# Reshaping a nanobody against a PemK/MazF toxin

The surface this nanobody covered in the models combined a stretch of strand, a neighbouring loop and a patch rich in arginine. It belongs to a type II toxin-antitoxin system PemK/MazF family toxin from Alphaproteobacteria. All structures and binding outcomes here were computed, and none was measured.

Target sequence: MPTFEVGQIVSVPFPYVEVTTTRRRPALVVSQGLGDNNALVWVLMITSSDNRAWPGDVIIPEKSAVTGLRSSSVVRTAKIATVEASAVRAIGKLEPDTMTTVRDALRTALWL

Starting nanobody: EVQLVESGGGLVQAGGSLRLSCVASGIDLSLYIMAWYRQPPGNERDWVATILGGITNYADSVKGRFTVSRDNAKNTLYLQMNSLEPEDTATYYCWDVDNDIWGQGTLVTVSS

Co-folded model of the target and the binder:
């Protein structure tokens, strides 16, 4: 079984359209293994805070986690994706306070 | 050609310490996200620790016992492992996250 945990920052292949690049992107694990044989996992994309802010973005405090970005990073809670659990590779972990903020944003978005 | 070569593994009693090294050639380690992973016998590779610049993150299972560091002058990544437990028995790999290059690993065996 893949070894990852909720709250880990992971490197994933680009989950969206413009895919001629071999670059992997940072993302935050927000679920356990899902689906048949736990082969899937839900992640929130992580992006640079230099980009335009979206409602629901959660700032990752500077120096609090390795995200792989040179600039300050945000968890973009509106950008959830399903990825193969075998394709995630952990590189960091979000601090508990920041994870609580992410969880609260998801509960609001999902009407939970 | 980029190469990563791990060393420093061996047999150690529970409670002991080891320091692993990963010597890089063909790249400047200080420019990239570097990680340690480990593969227990018969299991998948697990994330251990990551370093980028002055920022480090650790898996919960090793936090407080293991320290990742690097020596830029020697182009070498280190993993200091203290308070070793039998569950730390694994082959340890260094990984250049950005370039997706792995070393060949060094075996650590912790006996009780």

Numbering is sequential along each chain, with no antibody scheme. At the start, the binder's framework residues Tyr37 and Trp47 lay along the target strand from Ala90 to Lys93. Of its complementarity-determining regions (CDRs), CDR2 met the target loop around Val66, while CDR3 reached target Arg89 and Ile91. Each round altered the running best, and every change named is in the binder.

## Round 1: Leu52Gly and Asp98Glu

Leu52 in CDR2 only grazed target Val66, and Asp98 in CDR3 had no lasting contact. With both replaced, predicted affinity rose, and this design became the running best.

Gly52 lay lightly against target Gly68 and Leu69, and Glu98 brushed target Arg24. Binder Asp100 and Trp102 gained packing on target Arg24 and Arg89 respectively, while binder Asn57 lost its hold on target Ala65 and Val66. Less bulk or longer reach may have helped, but neither change was tested alone.

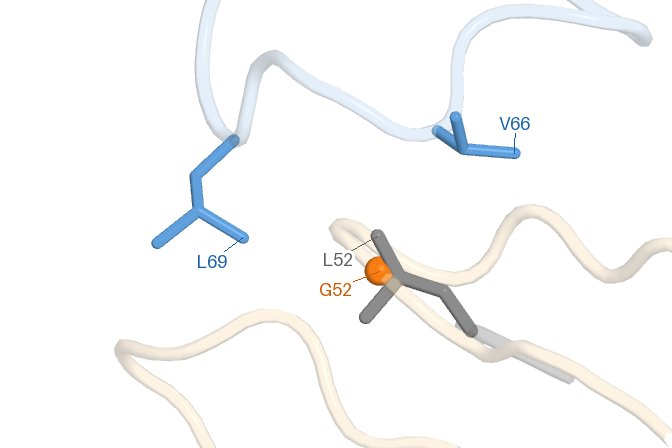
Leu52Gly near target Val66 and Leu69, with the old side chain gray, the new one orange and target residues blue. Here and below, any dashes link polar atoms that lie close in one sampled model; the text goes by what most predictions agree on, which may be fewer bonds.

## Round 2: Ile33Met and Gly52Thr

Ile33 in CDR1 rested on target Val66 and Thr67, while Gly52 skimmed target Gly68 and Leu69. The pair was predicted to be deleterious and was dropped.

Met33 extended its contacts to target Ile91, and Thr52 packed against target Gly68. The added packing does not explain the loss, which could belong to either change.

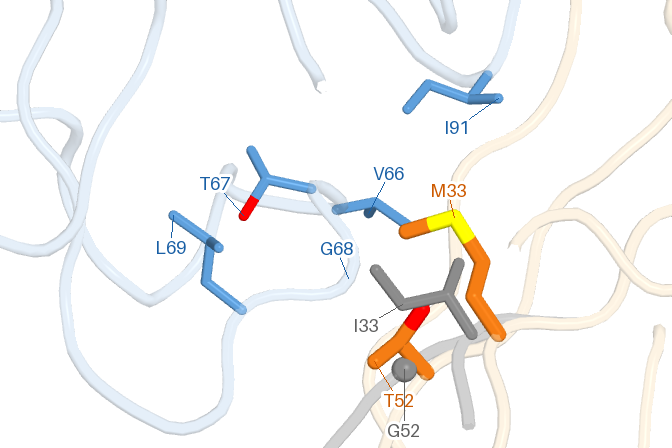
Ile33Met and Gly52Thr beside target Val66 to Leu69 and Ile91.

## Round 3: Asn57Glu

Asn57 in CDR2 sat against target Gly92. Predicted affinity fell sharply with glutamate, and the change was discarded.

The model could not place this variant reliably. A longer, charged side chain probably fits poorly so close to the target's backbone, and it lacks asparagine's ability to donate hydrogen bonds.

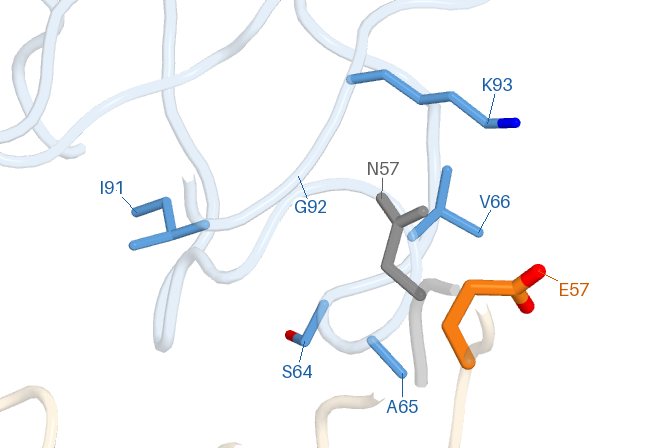
Asn57Glu between target Ser64 to Val66 and Ile91 to Lys93.

## Round 4: Val97His

Val97 in CDR3 made a hydrophobic contact with target Ile91. The histidine variant was expected to be a weaker binder, so valine stayed.

His97 hydrogen-bonded to target Ser11 and lay against Ser11, Arg24 and Arg25, but left Ile91. The new polar contacts apparently did not repay the loss of a compact, nonpolar fit.

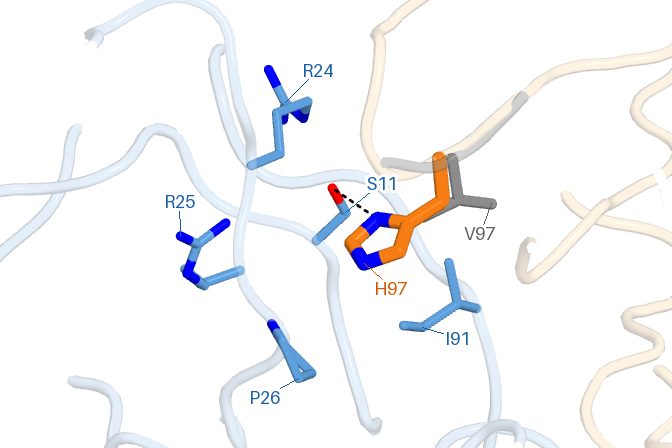
Val97His among target Ser11, Arg24, Arg25 and Ile91.

## Round 5: Thr56Asp and Val97Phe

Thr56 in CDR2 had no consistent partner, and Val97 still leaned on target Ile91. Together, the changes brought a large decrease in predicted affinity, and neither was kept.

No trustworthy complex emerged. A ring may be too large at position 97, as the histidine also suggested, though the added charge at 56 could be responsible.

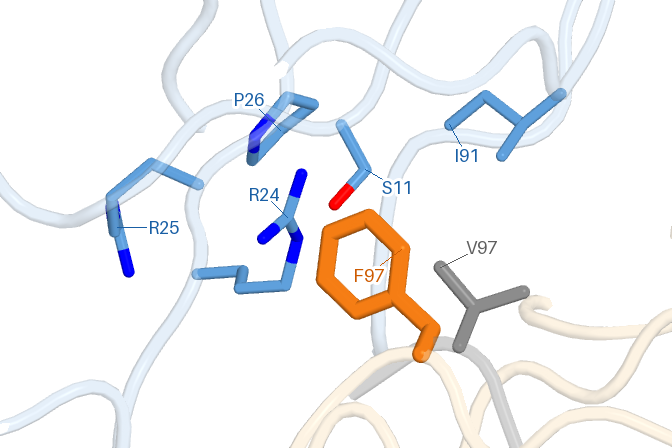
Val97Phe near target Ser11, Arg24 and Ile91.

## Round 6: Ile55Asp

Ile55 in CDR2 lay against target Lys63 and Ser64. Aspartate was predicted to be strongly deleterious and was rejected.

The binding arrangement became too uncertain to read. One possibility is that a negative charge is unwelcome against this loop, which carries its own acid in target Glu62.

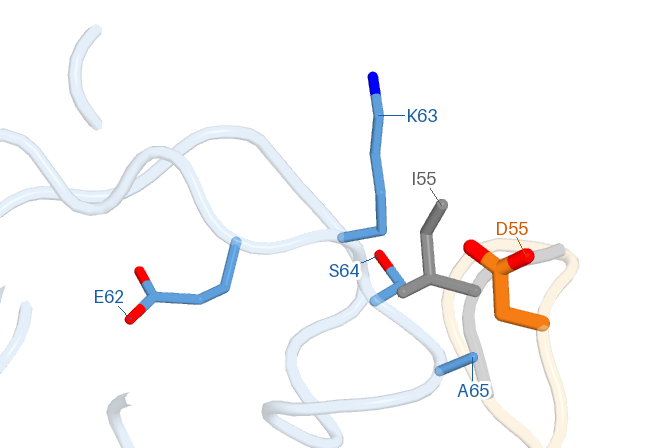
Ile55Asp next to target Glu62 to Ala65.

## Round 7: Asp100Gln

Asp100 in CDR3 packed against target Arg24. With glutamine there, the design was expected to be a much weaker binder, and the running best stood.

The model found no convincing placement. Removing a negative charge beside the target's arginines is a plausible cause, although glutamine is also longer.

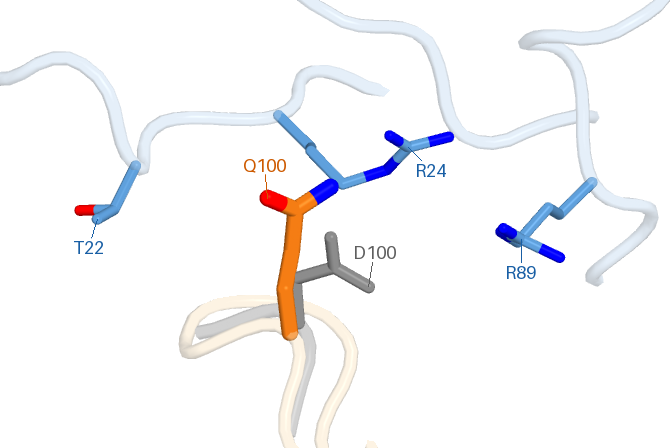
Asp100Gln laid onto the earlier design's pose, near target Thr22, Arg24 and Arg89.

## Round 8: Gly54Asp

Gly54 in CDR2 made no steady contact with the toxin. Predicted affinity increased with aspartate, which was carried forward.

Asp54 found no regular partner either, so contacts do not explain the gain. It may have influenced the shape of CDR2, since aspartate suits turns and is less flexible than glycine.

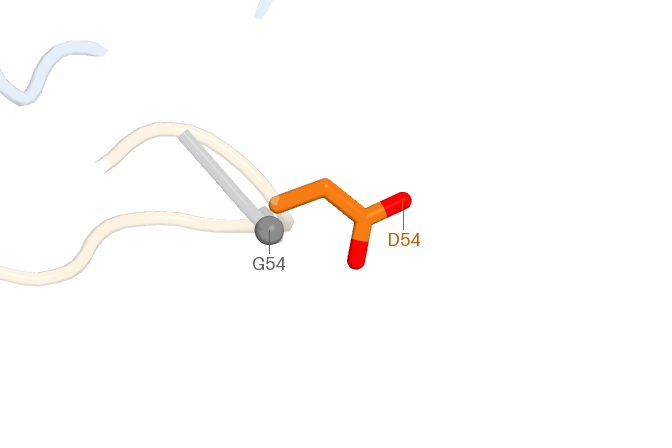
Gly54Asp, with no target residue close enough to be drawn.

## Round 9: Ile55Thr

In the running best, Ile55 now rested on target Glu62 and Ala65. Threonine was predicted to be beneficial and joined the design.

Thr55 kept the Ala65 contact and hydrogen-bonded to the target backbone at Gly68 and Leu69. Nearby, binder Thr50 packed on target Gly68, binder Gly52 formed a backbone-to-backbone hydrogen bond with that same glycine, and binder Asn57 bonded to the backbone of target Thr67. A small, uncharged polar residue seems to have let CDR2 settle against the loop.

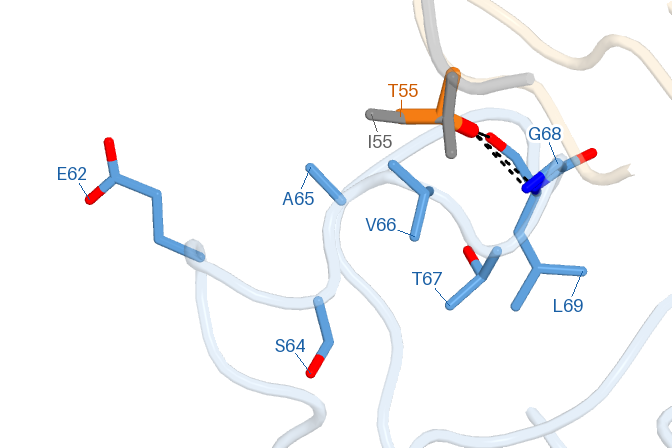
Ile55Thr along the target loop, including Glu62, Ala65, Gly68 and Leu69.

## Round 10: Thr55Asn

Thr55 touched target Ala65 and bonded to the backbone of Gly68 and Leu69. The swap was predicted to be roughly neutral, and threonine remained.

Asn55 retained the bond to target Leu69 and packed on Gly68. Asparagine resembles aspartate in shape, so its tolerance suggests that charge was the trouble in round 6, although the surrounding design had changed since then.

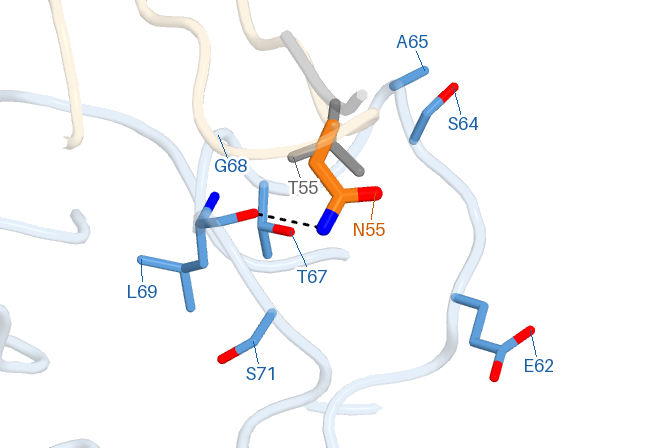
Thr55Asn beside target Ala65, Gly68 and Leu69.

## Round 11: Asp54Gly and Asn99Asp

Asp54 had no stable target contact, while Asn99 in CDR3 lightly touched target Thr21, Thr22 and Arg23. Predicted affinity fell steeply, and both changes were set aside.

Gly54 remained without a partner. Asp99 formed a salt bridge with target Arg23, and binder Asp100 formed one with target Arg24. However, binder Thr50 left target Gly68, and binder Asn57 lost its bonds to the backbone of target Thr67 and Lys93. Undoing round 8 probably contributed, so Asp99 cannot be judged alone.

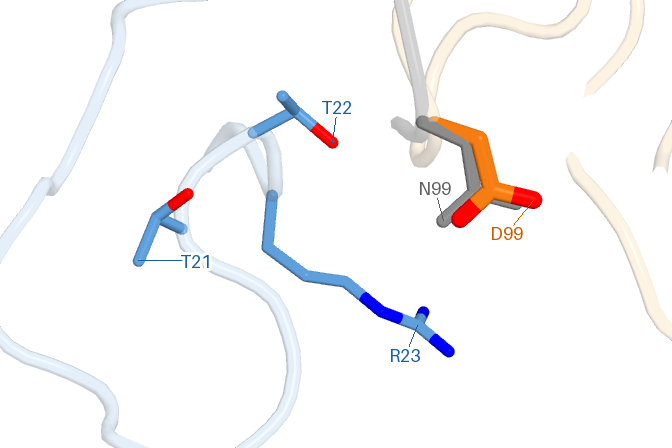
Asn99Asp facing target Thr21, Thr22 and Arg23.

## Round 12: Thr50Glu

Thr50 in CDR2 packed on target Gly68 and Ile91 and hydrogen-bonded to the Ile91 backbone. The glutamate variant was expected to be a far weaker binder and went no further.

It could not be docked with any certainty. The space between the target's loop and strand is probably too tight for a long, charged side chain.

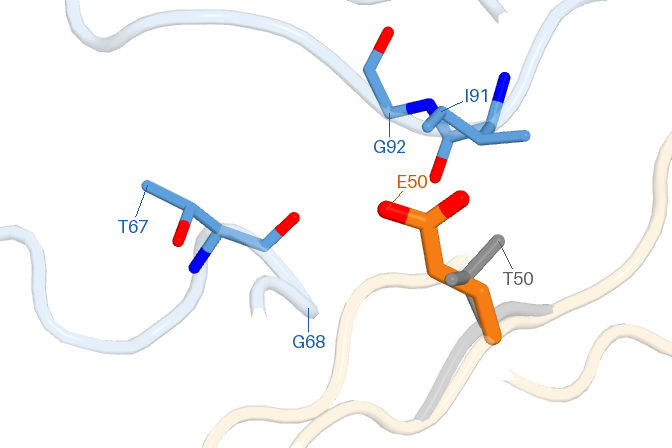
Thr50Glu laid onto the earlier design's pose, between target Gly68 and Ile91.

## Round 13: Asp100Gly

Asp100 still lay against target Arg24. Removing its side chain caused a large decrease in predicted affinity, so aspartate was retained.

Gly100 hardly reached Arg24, and the nanobody shifted. Binder Gly53, Trp95 and Val97 gained contacts with target Thr67, Arg24 and Ser11 respectively, but binder Thr50 and Gly52 lost target Gly68, and binder Thr55 lost its bond to target Leu69. Asp100 may therefore help position the whole interface.

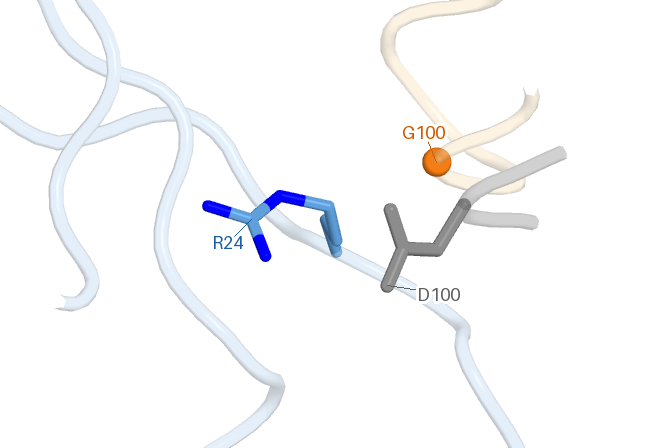
Asp100Gly beside target Arg24.

## Round 14: Gly53Leu and Asp100Asn

Gly53 in CDR2 grazed target Leu69 and Arg70, and Asp100 contacted target Arg24. This combination was predicted to be highly deleterious and was not adopted.

There was no dependable structure to inspect. Asparagine keeps aspartate's shape without its charge, which fits the earlier losses at position 100, but leucine might also have crowded CDR2.

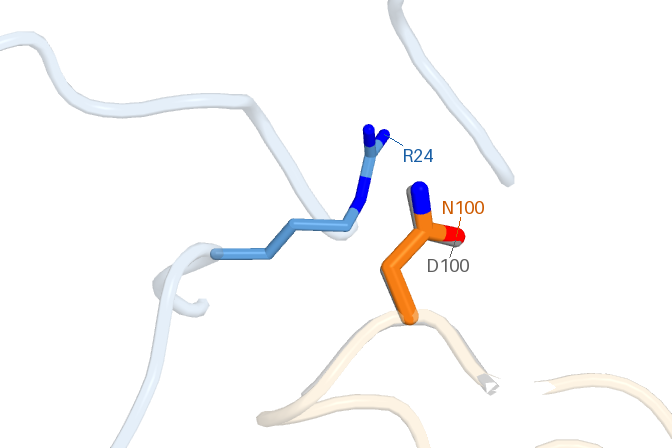
Asp100Asn laid onto the earlier design's pose, next to target Arg24.

## Round 15: Thr50Val

Thr50 combined packing on target Gly68 and Ile91 with a hydrogen bond to the Ile91 backbone. Predicted affinity fell a long way with valine, leaving the running best unchanged.

Val50 preserved the packing but lost the bond. Binder Gly52 also lost its bond to target Gly68, as did binder Asn57 to target Thr67 and Lys93. Since valine is nearly threonine's shape, the hydroxyl appears to be the essential feature.

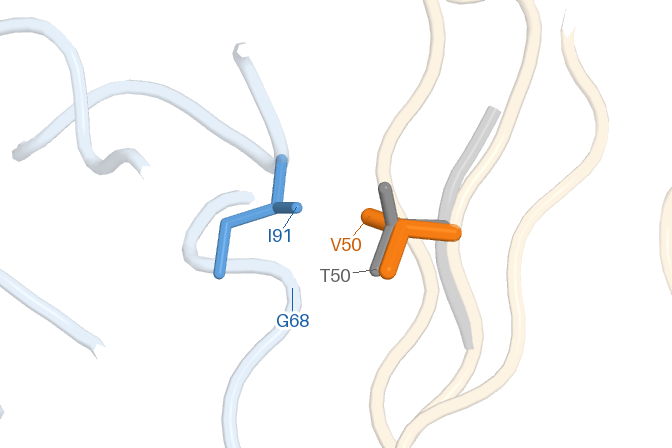
Thr50Val between target Gly68 and Ile91.

## Round 16: Gly52Asn

Gly52 shared a backbone hydrogen bond with target Gly68. Asparagine gave what was expected to be a much weaker binder, and glycine stayed.

Asn52 bonded to the backbone of target Leu69 instead, while binder Thr55 lost its bond there and binder Thr50 lost its packing on target Gly68 and Ile91. A salt bridge between binder Asp60 and target Lys93 did not compensate. A side chain at 52 probably obstructs the close approach of the backbones.

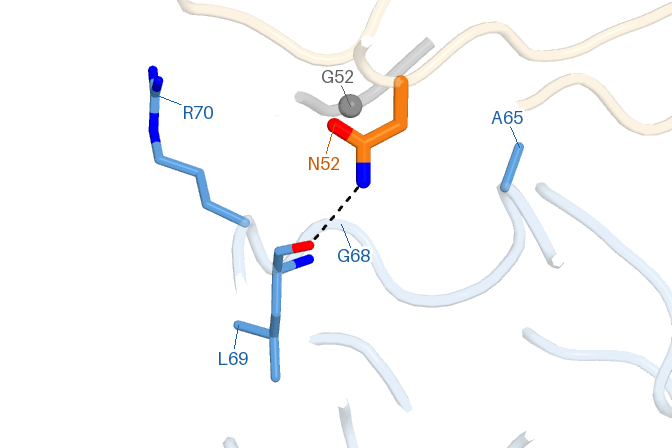
Gly52Asn against target Gly68, Leu69 and Arg70.

## Round 17: Ile51Ala and Glu98Asp

Ile51 in CDR2 just brushed target Gly68. Glu98 by now packed on target Thr22, shared backbone hydrogen bonds with Arg23 and Arg24, and formed a salt bridge with Arg70. Shortening both residues was predicted to be deleterious, and neither change was kept.

Ala51 had no lasting contact, and Asp98 only skimmed target Thr22 and Arg24, though binder Asp60 again paired with target Lys93. Aspartate may be too short to reach Arg70, but the change at 51 could share the blame.

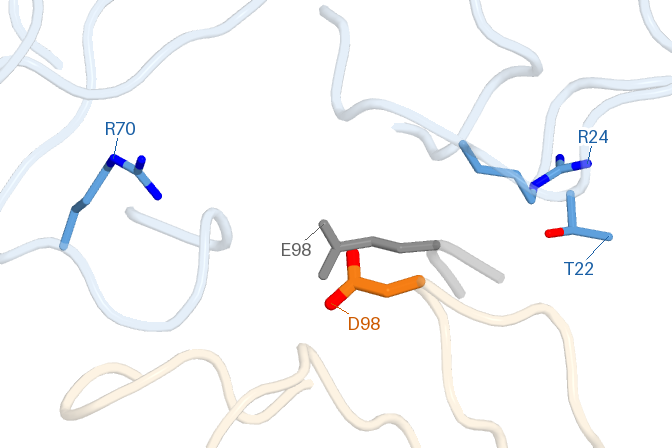
Glu98Asp near target Thr22, Arg24 and Arg70.

## The final design

The overall best came from round 9 and carried Leu52Gly, Gly54Asp, Ile55Thr and Asp98Glu. It was expected to be a much stronger binder than the starting nanobody, though its modelled interface was only moderately confident.

Final sequence: EVQLVESGGGLVQAGGSLRLSCVASGIDLSLYIMAWYRQPPGNERDWVATIGGDTTNYADSVKGRFTVSRDNAKNTLYLQMNSLEPEDTATYYCWDVENDIWGQGTLVTVSS

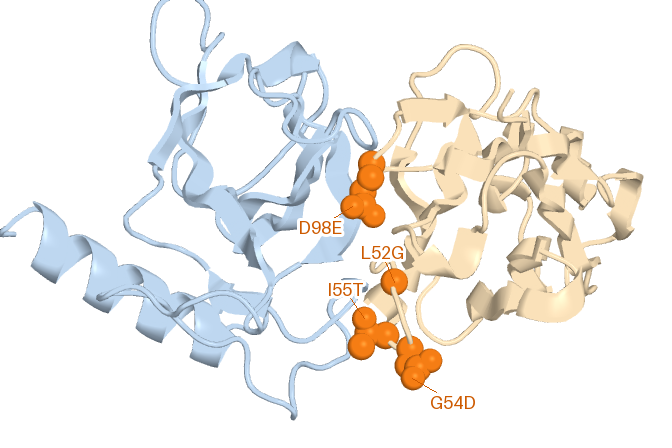
The final complex, with the target pale blue, the binder pale orange and side chains that differ from the start as orange spheres.

## What this target wants from a binder

Along the target strand, the predictions favor nonpolar packing around Ile91, supplied by binder Trp47, Trp95 and a compact Val97. Binder Tyr37 added a hydrogen bond to the backbone of target Ala90, though the aromatic residues were never varied.

Against the target loop from Ala65 to Leu69, they favor small, uncharged residues that can bond to backbone: glycine at binder position 52, threonine or asparagine at 55, and asparagine at 57. Threonine at 50 links this loop to the strand, with its hydroxyl bonding to target Ile91. Aspartate at 54 was preferred without any steady contact.

Near the target's arginines, they favor binder Asp100 beside Arg24 and, less certainly, Glu98 reaching Arg70. They argue against acids at binder positions 50, 55 and 57, side chains at 52, rings at 97 and removing the charge at 100. Extra salt bridges did not rescue predicted affinity when CDR2 lost its fit against the target.